# Charge and Contact on a Mixed Protein Surface

The site on this target is hard to satisfy with one kind of side chain. Acidic residues sit beside basic ones, with small nonpolar and aromatic patches between them. A binder has to match each charge with its opposite and still cover the greasy spots.

The target is the toluene tolerance protein from *Zavarzinia compransoris*, and the binder is a 74-residue minibinder made of helices. All structures and binding outcomes here are computed; none has been measured.

Target sequence: MMQWNPWQALPVPKTAGRAACWLAFAMAIAAGPAAHATPGPEQAIAYVRAEAAEGIGILGDARLTPDQRREKFRTFLMAALDVKAIGQYVCGSYWAKAGDDQRTRFYAVFEGALLRTYIDLLDDYSGQSVDVSEAKAAGDIMVVTTSVTGGSSQDTRSLDWEVLESGRTLKLFDIVVDGVSTTDTTREDYLAVLRQAGGDLDALIARLPPATP

Starting binder sequence: MPSRRERLLRRLRRALGLDPDVPDDEVIEAYEDRVRRRQRNLADFDDDDEEGRRGKERARYFSQQFEAVLEALA

Modelled complex:
């Protein structure tokens, strides 16, 4: 009995490559977009400890000039935050109505706006120690609660780190500072603009600082 | 050593941007208002949207934390 392989498209008949391509495509679609696992609590705690140590280390590095510290902290935040997931969330149902060009232009300005929000939120903090108190799931997000104690002020702040799986890595959906969600505060602000503009994403883009340099 | 209630009210004042002198009941009301506004904004999602499901799960988490906060303040 002759065995015919439909995915030998490169040197073989066109239908073999197309059949293999469609089967692989269908399997990838069914597995990839539908599979969202919640990070395990121990994995999320280890991730948060590592990210907290890096962030505090940058903010407290006396060898850096203020500009170097800001740039390193910006790079750290951009790598840690799931900017695409946050961006979709903060636009609500209006995201689905936006065109691809609008979405691309939104991300180009949103990354800088989100970074500035977090720098303003965290820049005055000089914490020296981080205590993890618990990890608790909220759907596909593992929330890691930490207590961060400042140096000279002895003030304690509570940070809840919302950890999700993004591809093969962990990323942050939110850092909730002293009980106030940054991501949901941003969503409140953006939805107010979008509702007044009839859902036009360009109106929101125009309100954000331009993507520079 | 500050009580659990005192530490919680201090955290709420910081999170809400309130002056340390704001009375406790005004802090609690401001927190309740923030939670109600967040919940109203979740109505913008479709039930089957992935971001809508994430929003509802996060809202459930925040509501549980909010109820625990109110009980700790009682």
């Amino acid at each position: 009995m002759m065995q015919w392989n439909p995915w030998q498209a490169l040197p073989v008949p066109k239908t073999a490559g197309r059949a293999a391509c469609w089967l692989a495509f269908a399997m990838a679609i069914a597995a990839g977009p539908a599979a969202h696992a919640t990070p395990g609590p121990e994995q999320a705690i280890a991730y948060v400890r590592a990210e907290a140590a890096e962030g505090i280390g940058i903010l407290g590095d006396a060898r850096l000039t203020p500009d170097q510290r800001r740039e390193k902290f910006r790079t750290f935040l951009m790598a840690a935050l799931d900017v695409k997931a946050i961006g979709q969330y903060v636009c609500g149902s209006y995201w689905a109505k936006a065109g691809d060009d609008q979405r691309t232009r939104f991300y180009a300005v949103f990354e800088g706006a989100l970074l500035r929000t977090y720098i303003d939120l965290l820049d005055d903090y000089s914490g020296q120690s981080v205590d993890v108190s618990e990890a608790k799931a909220a759907g596909d997000i593992m929330v890691v609660t930490t207590s961060v104690t400042g140096g000279s002020s002895q003030d304690t702040r509570s940070l809840d780190w919302e950890v999700l799986e993004s591809g093969r890595t962990l990323k942050l959906f939110d850092i909730v500072v002293d009980g106030v969600s940054t991501t949901d505060t941003t969503r409140e602000d953006y939805l107010a603009v979008l509702r007044q503009a009839g859902g036009d994403l360009d109106a929101l883009i125009a309100r954000l600082p331009p993507a520079t340099p | 050593m500050p009580s659990r209630r005192e530490r919680l009210l201090r955290r709420l004042r910081r999170a809400l941007g309130l002056d340390p002198d704001v009375p406790d009941d005004e802090v609690i009301e401001a927190y309740e208002d923030r939670v109600r506004r967040r919940q109203r904004n979740l109505a913008d999602f479709d039930d089957d949207d992935e971001e809508g499901r994430r929003g509802k799960e996060r809202a459930r988490y925040f509501s549980q934390q909010f109820e625990a906060v109110l009980e700790a303040l009682a």

Each variant carries two mutations, made together on the baseline, which is the best design so far.

## The basic patch and its surroundings

Summary for R11->Y with N41->Q: a predicted setback, so the baseline stays. In helix 1, R11 lies lightly against the target's S158 and D178. In helix 2, N41 packs on target L191 and hydrogen-bonds to R195, while its backbone bonds to R187. The variant's interface is not predicted reliably, so the contacts don't show which change matters.

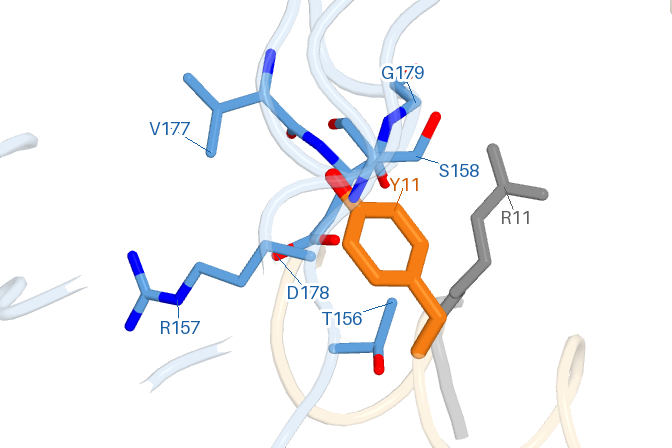
Close-up of R11->Y laid onto the baseline's pose, with the old side chain gray, the new one orange and the target's S158 and D178 among the residues in blue. The close-ups each come from a single predicted structure, whose polar contacts are dashed; the text goes by what most predictions agree on, which may be fewer bonds.

The verdict on Y31->F with E50->K is essentially unchanged predicted binding, and the baseline stays. F31, in helix 2, gains packing on the target's V180. At the start of helix 3, E50 sits against target H36 with its negative charge near that of D140; K50 only grazes D140. Relief from like charge may be offset by the lost H36 contact.

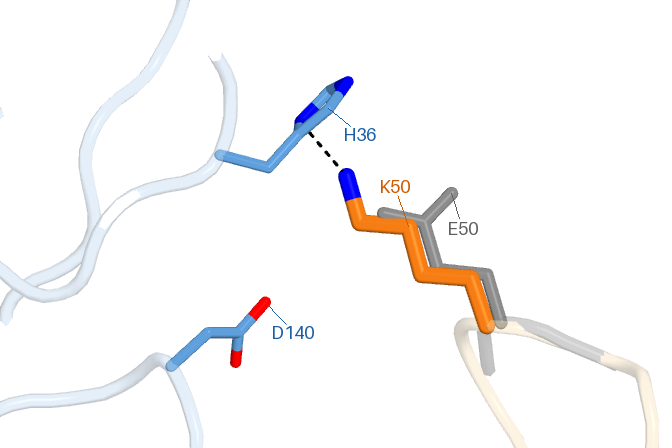
Close-up of E50->K beside the target's H36 and D140.

Under D44->F with F45->L, predicted binding to the target is worse, and the baseline stays. D44 forms a salt bridge with the target's R195, and F45, in the loop that follows, packs on Y89, G92 and R187. The variant's own contacts can't be read with confidence. Phenylalanine has no charge to offer R195, a likely cost, though the leucine may contribute.

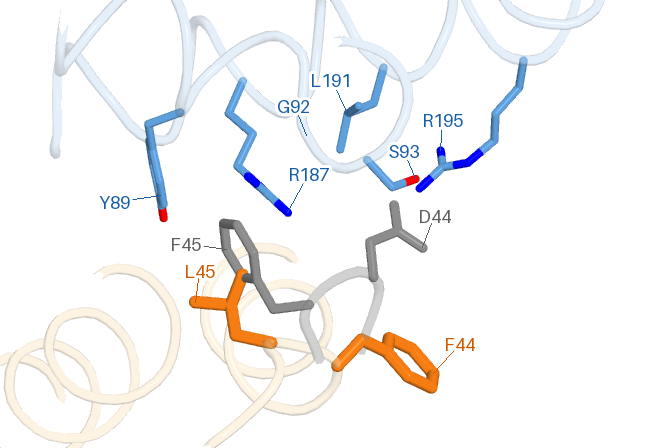
Close-up of D44->F and F45->L near the target's Y89, R187 and R195.

## The acidic groove

The R38->K, R54->Q variant is set against the baseline, and its predicted binding is far inferior; the baseline stays. R38, in helix 2, pairs with the target's D184. R54, in helix 3, pairs with D140 and packs on I141 and F173. No dependable interface is predicted for the variant. Lysine keeps its positive charge but glutamine does not, so losing the D140 pairing is a plausible cause, not an isolated one.

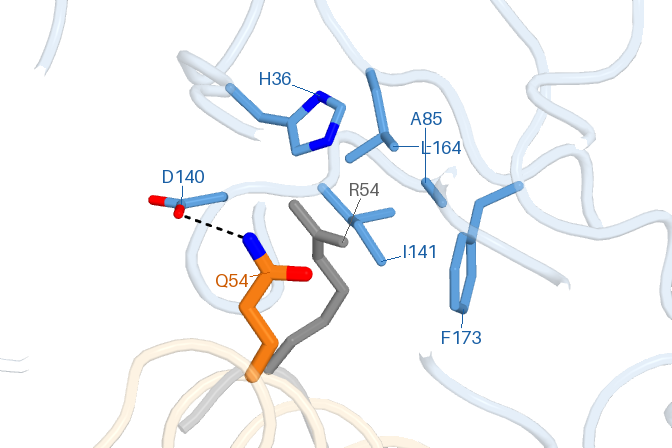
Close-up of R54->Q near the target's D140, I141 and F173.

Summary for N41->S with R54->N: a predicted setback, and the baseline stays. Serine is smaller than the asparagine that reaches target R195, and asparagine at 54 again removes the positive charge facing D140. The new contacts are too uncertain to read, but lost charge at 54 would fit both variants there.

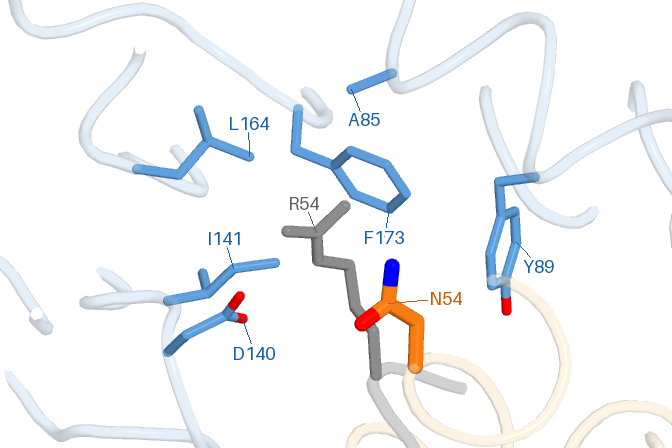
Close-up of R54->N laid onto the baseline's pose, near the target's D140, I141 and F173.

The verdict on F45->Y with E50->T is about the same predicted binding, so the baseline stays. Y45's side chain hydrogen-bonds to the backbone of the target's Y89 and G92 and still packs on G92 and R187, but no longer on Y89. T50 has no lasting contact. The new hydrogen bonds may simply pay for the lost packing.

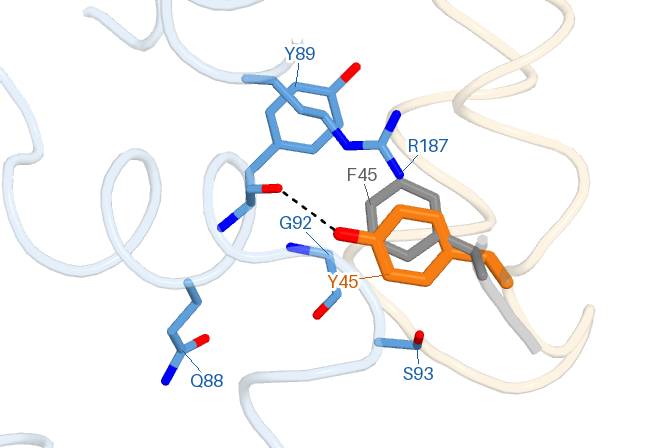
Close-up of F45->Y near the target's Y89, G92 and R187.

Under R38->K with R58->E, predicted binding to the target is much worse, and the baseline stays. R58, in helix 3, forms salt bridges with the target's E162, D174 and D184, hydrogen-bonds to Y89 and S181, and packs on I141 and F173. The variant has no reliable interface to inspect. Glutamate would put a negative charge among three others, which probably repels.

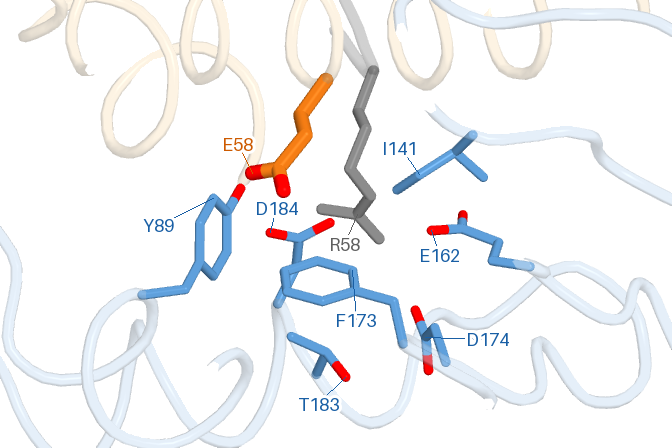
Close-up of R58->E laid onto the baseline's pose, near the target's E162, D174 and D184.

## The middle of the helices

The R34->Y, E51->L variant is set against the baseline, and its predicted binding is superior; it becomes the new baseline. R34, in helix 2, only skims the target's V180, T185 and E188. Y34 packs on V180, and its side chain hydrogen-bonds to the backbone of S181. L51, in helix 3, keeps E51's packing on Q88 and Y89. The gain comes even though N41 loses its contacts with R187, L191 and R195. An aromatic ring plausibly suits V180 better than a charge, but the two mutations are not separated.

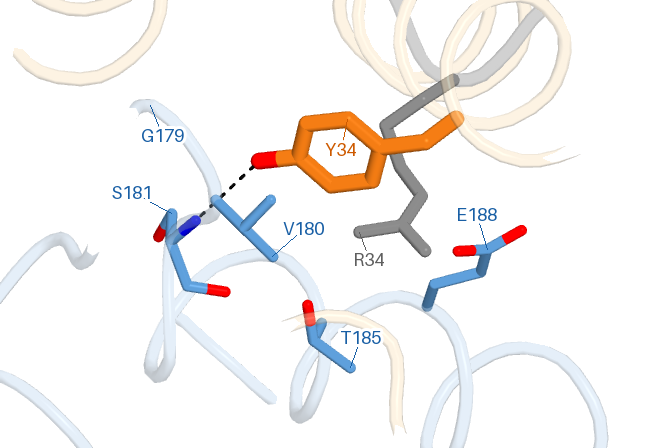
Close-up of R34->Y near the target's V180, S181 and E188.

Summary for R37->A with R58->E: a large predicted setback, and the baseline stays. R37, in helix 2, packs on and pairs with the target's E188, and alanine can do little of either. R58 still pairs with E162, D174 and D184 in the baseline. The variant's pose is again unreliable, but both mutations remove positive charge facing acids.

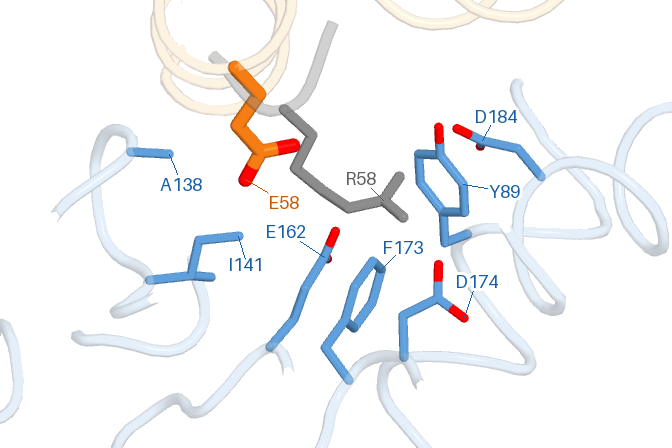
Close-up of R58->E near the target's E162, D174 and D184.

The verdict on N41->M with L51->T is improved predicted binding, and this variant becomes the new baseline. N41 now has only a faint contact with the target's E188, whereas M41 packs on D184 and R187. T51 keeps Y89 but gives up packing on Q88. Elsewhere, R14 in helix 1 gains packing on R157. Methionine's longer, flexible chain may cover more surface, although the shared change at 51 leaves the credit open.

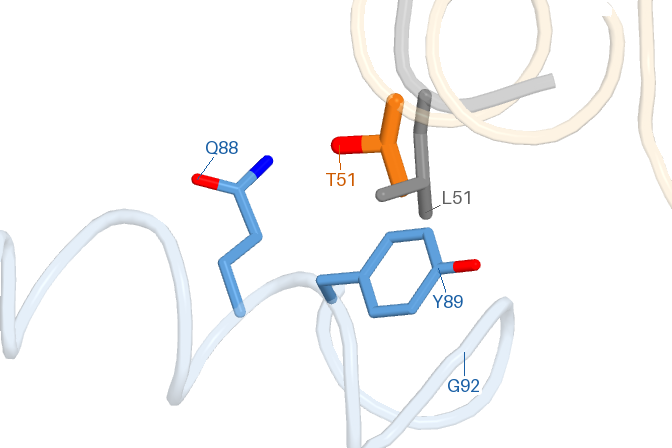
Close-up of L51->T near the target's Q88 and Y89.

## The helix 1 edge

Under R11->E with A15->M, predicted binding to the target is far worse, and the baseline stays. R11 has come to pair with the target's D178, and its side chain hydrogen-bonds to the backbone of T156. E11 instead sets a negative charge near D178, a likely source of repulsion. M15 still packs on V180, as A15 does, but neighboring L16 loses its contact there, so position 15 may share the blame.

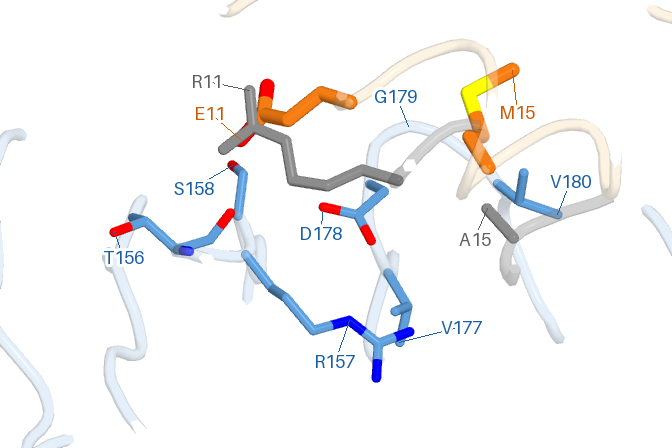
Close-up of R11->E and A15->M near the target's T156, D178 and V180.

The R14->E, E71->K variant is set against the baseline, and its predicted binding is indistinguishable; the baseline stays. R14 pairs with the target's D155 while lying close to the like-charged R157. E14 pairs with R157 instead. Position 71, late in helix 3, has no steady contact either way. One ion pair seems to replace another.

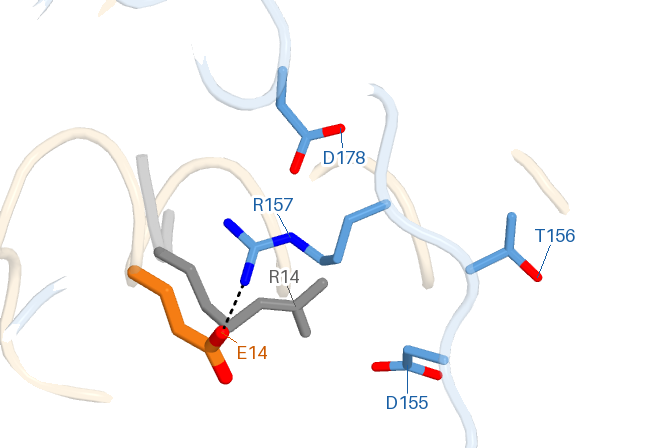
Close-up of R14->E near the target's D155 and R157.

Summary for A15->G with F62->W: a predicted improvement, and this variant becomes the new baseline. G15 touches V180 only lightly, where A15 packs on it. In helix 3, F62 packs on the target's V176 and S181; W62 packs on V176 and D160 and hydrogen-bonds to E162. R14 also gains a salt bridge with D178, while R11 and R58 each lose a hydrogen bond. Tryptophan adds polarity that phenylalanine lacks, a plausible advantage beside E162, but glycine's share is unknown.

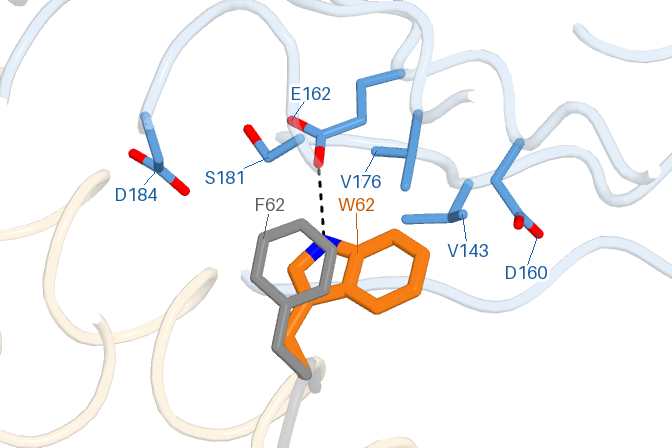
Close-up of F62->W near the target's D160, E162 and V176.

## Along helix 3

The verdict on E57->Y with W62->Y is reduced predicted binding, so the baseline stays. Y57 packs on the target's A138 as well as G139, which E57 already touches. Y62 keeps the hydrogen bond to E162 and the packing on V176 but loses D160. The smaller ring at 62 may cover too little, though the change at 57 could also contribute.

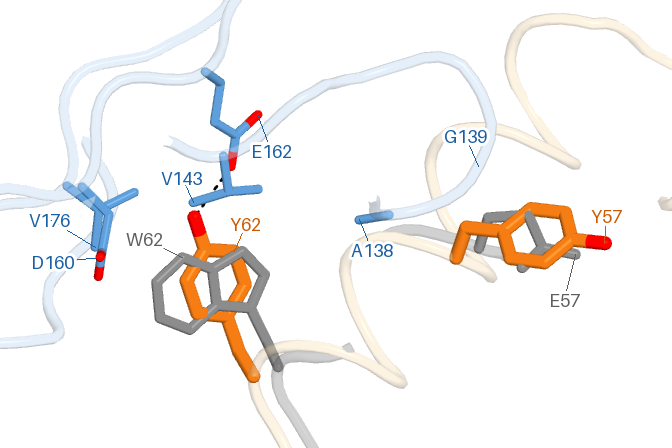
Close-up of W62->Y and E57->Y near the target's G139, D160 and E162.

Under D44->E with T51->L, predicted binding to the target is roughly unaffected, and the baseline stays. E44 keeps the negative charge but pairs with the target's R187 instead of R195. L51 packs on Q88 and Y89, giving up T51's hydrogen bond to Q88. Keeping an acid at 44 may be what preserves binding.

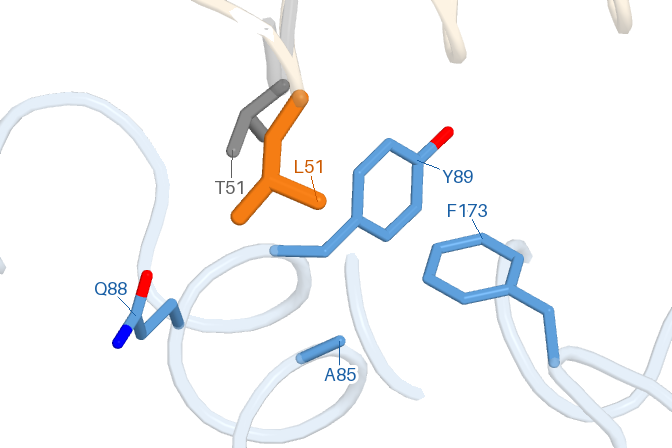
Close-up of T51->L near the target's Q88 and Y89.

The R11->Q, T51->L variant is set against the baseline, and its predicted binding is about equal; the baseline stays. Q11 still packs on the target's D178 but loses S158, and L51 makes the same exchange as before. A neutral side chain beside D178 seems tolerable here.

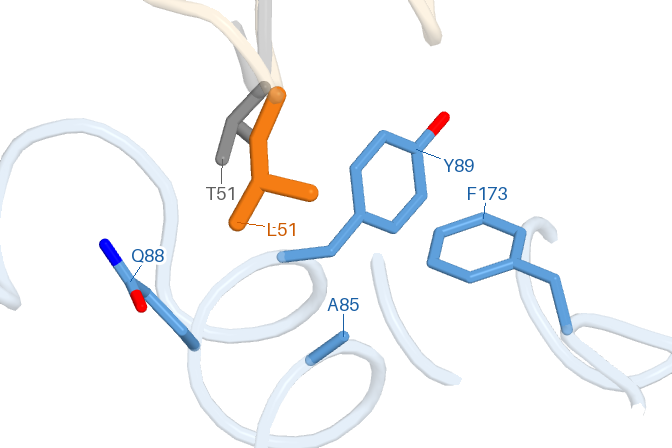
Close-up of T51->L, drawn with the target's A85, Q88, Y89 and F173.

Summary for R37->N with R54->W: a large predicted setback, and the baseline stays. N37 still packs on and hydrogen-bonds to the target's E188, but the salt bridge is gone. W54 packs on A85, I141, L164 and F173 while losing its pairing with D140. R53 picks up that pairing, yet the outcome is poor. Extra nonpolar contact apparently doesn't make up for the arginines' lost charge.

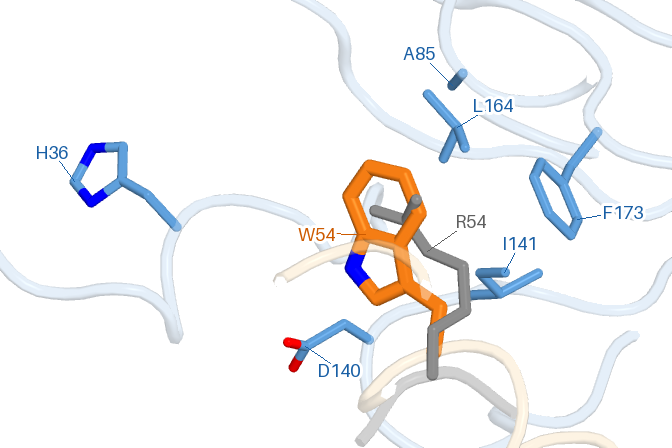
Close-up of R54->W near the target's D140, I141 and F173.

The best design overall is therefore the last baseline, which carries R34->Y, N41->M, E51->T, A15->G and F62->W. It is predicted to bind far better than the starting design.

Final binder sequence: MPSRRERLLRRLRRGLGLDPDVPDDEVIEAYEDYVRRRQRMLADFDDDDETGRRGKERARYWSQQFEAVLEALA

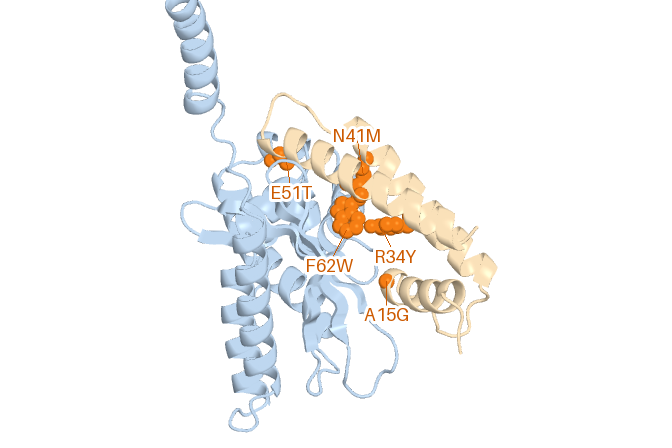
The whole final complex, with the target pale blue, the binder pale orange and the side chains that differ from the start shown as orange spheres.

## What this target wants from a binder

The predictions favor arginine at 37, 54 and 58, facing the target's E188, D140 and the E162, D174 and D184 cluster. Every variant that replaces one of them fares worse, although always alongside a second mutation. Lysine at 38 appears only in such company, so its own effect is unknown.

Position 44 favors an acid near R187 and R195. Position 45 accepts phenylalanine or tyrosine; leucine is doubtful, having been tried only with the loss of that acid.

Tyrosine at 34, methionine at 41 and tryptophan at 62 appear in the improved variants, each with a partner that may share the credit. They suggest side chains that cover nonpolar surface and, at 34 and 62, also hydrogen-bond. Positions 50 and 51 look permissive.

The main thing to avoid is a negative charge facing the target's acids, most clearly at 58 and probably at 11. Trading a well-placed arginine for greasy contact is the next. Whether any of this holds for real binding remains to be tested.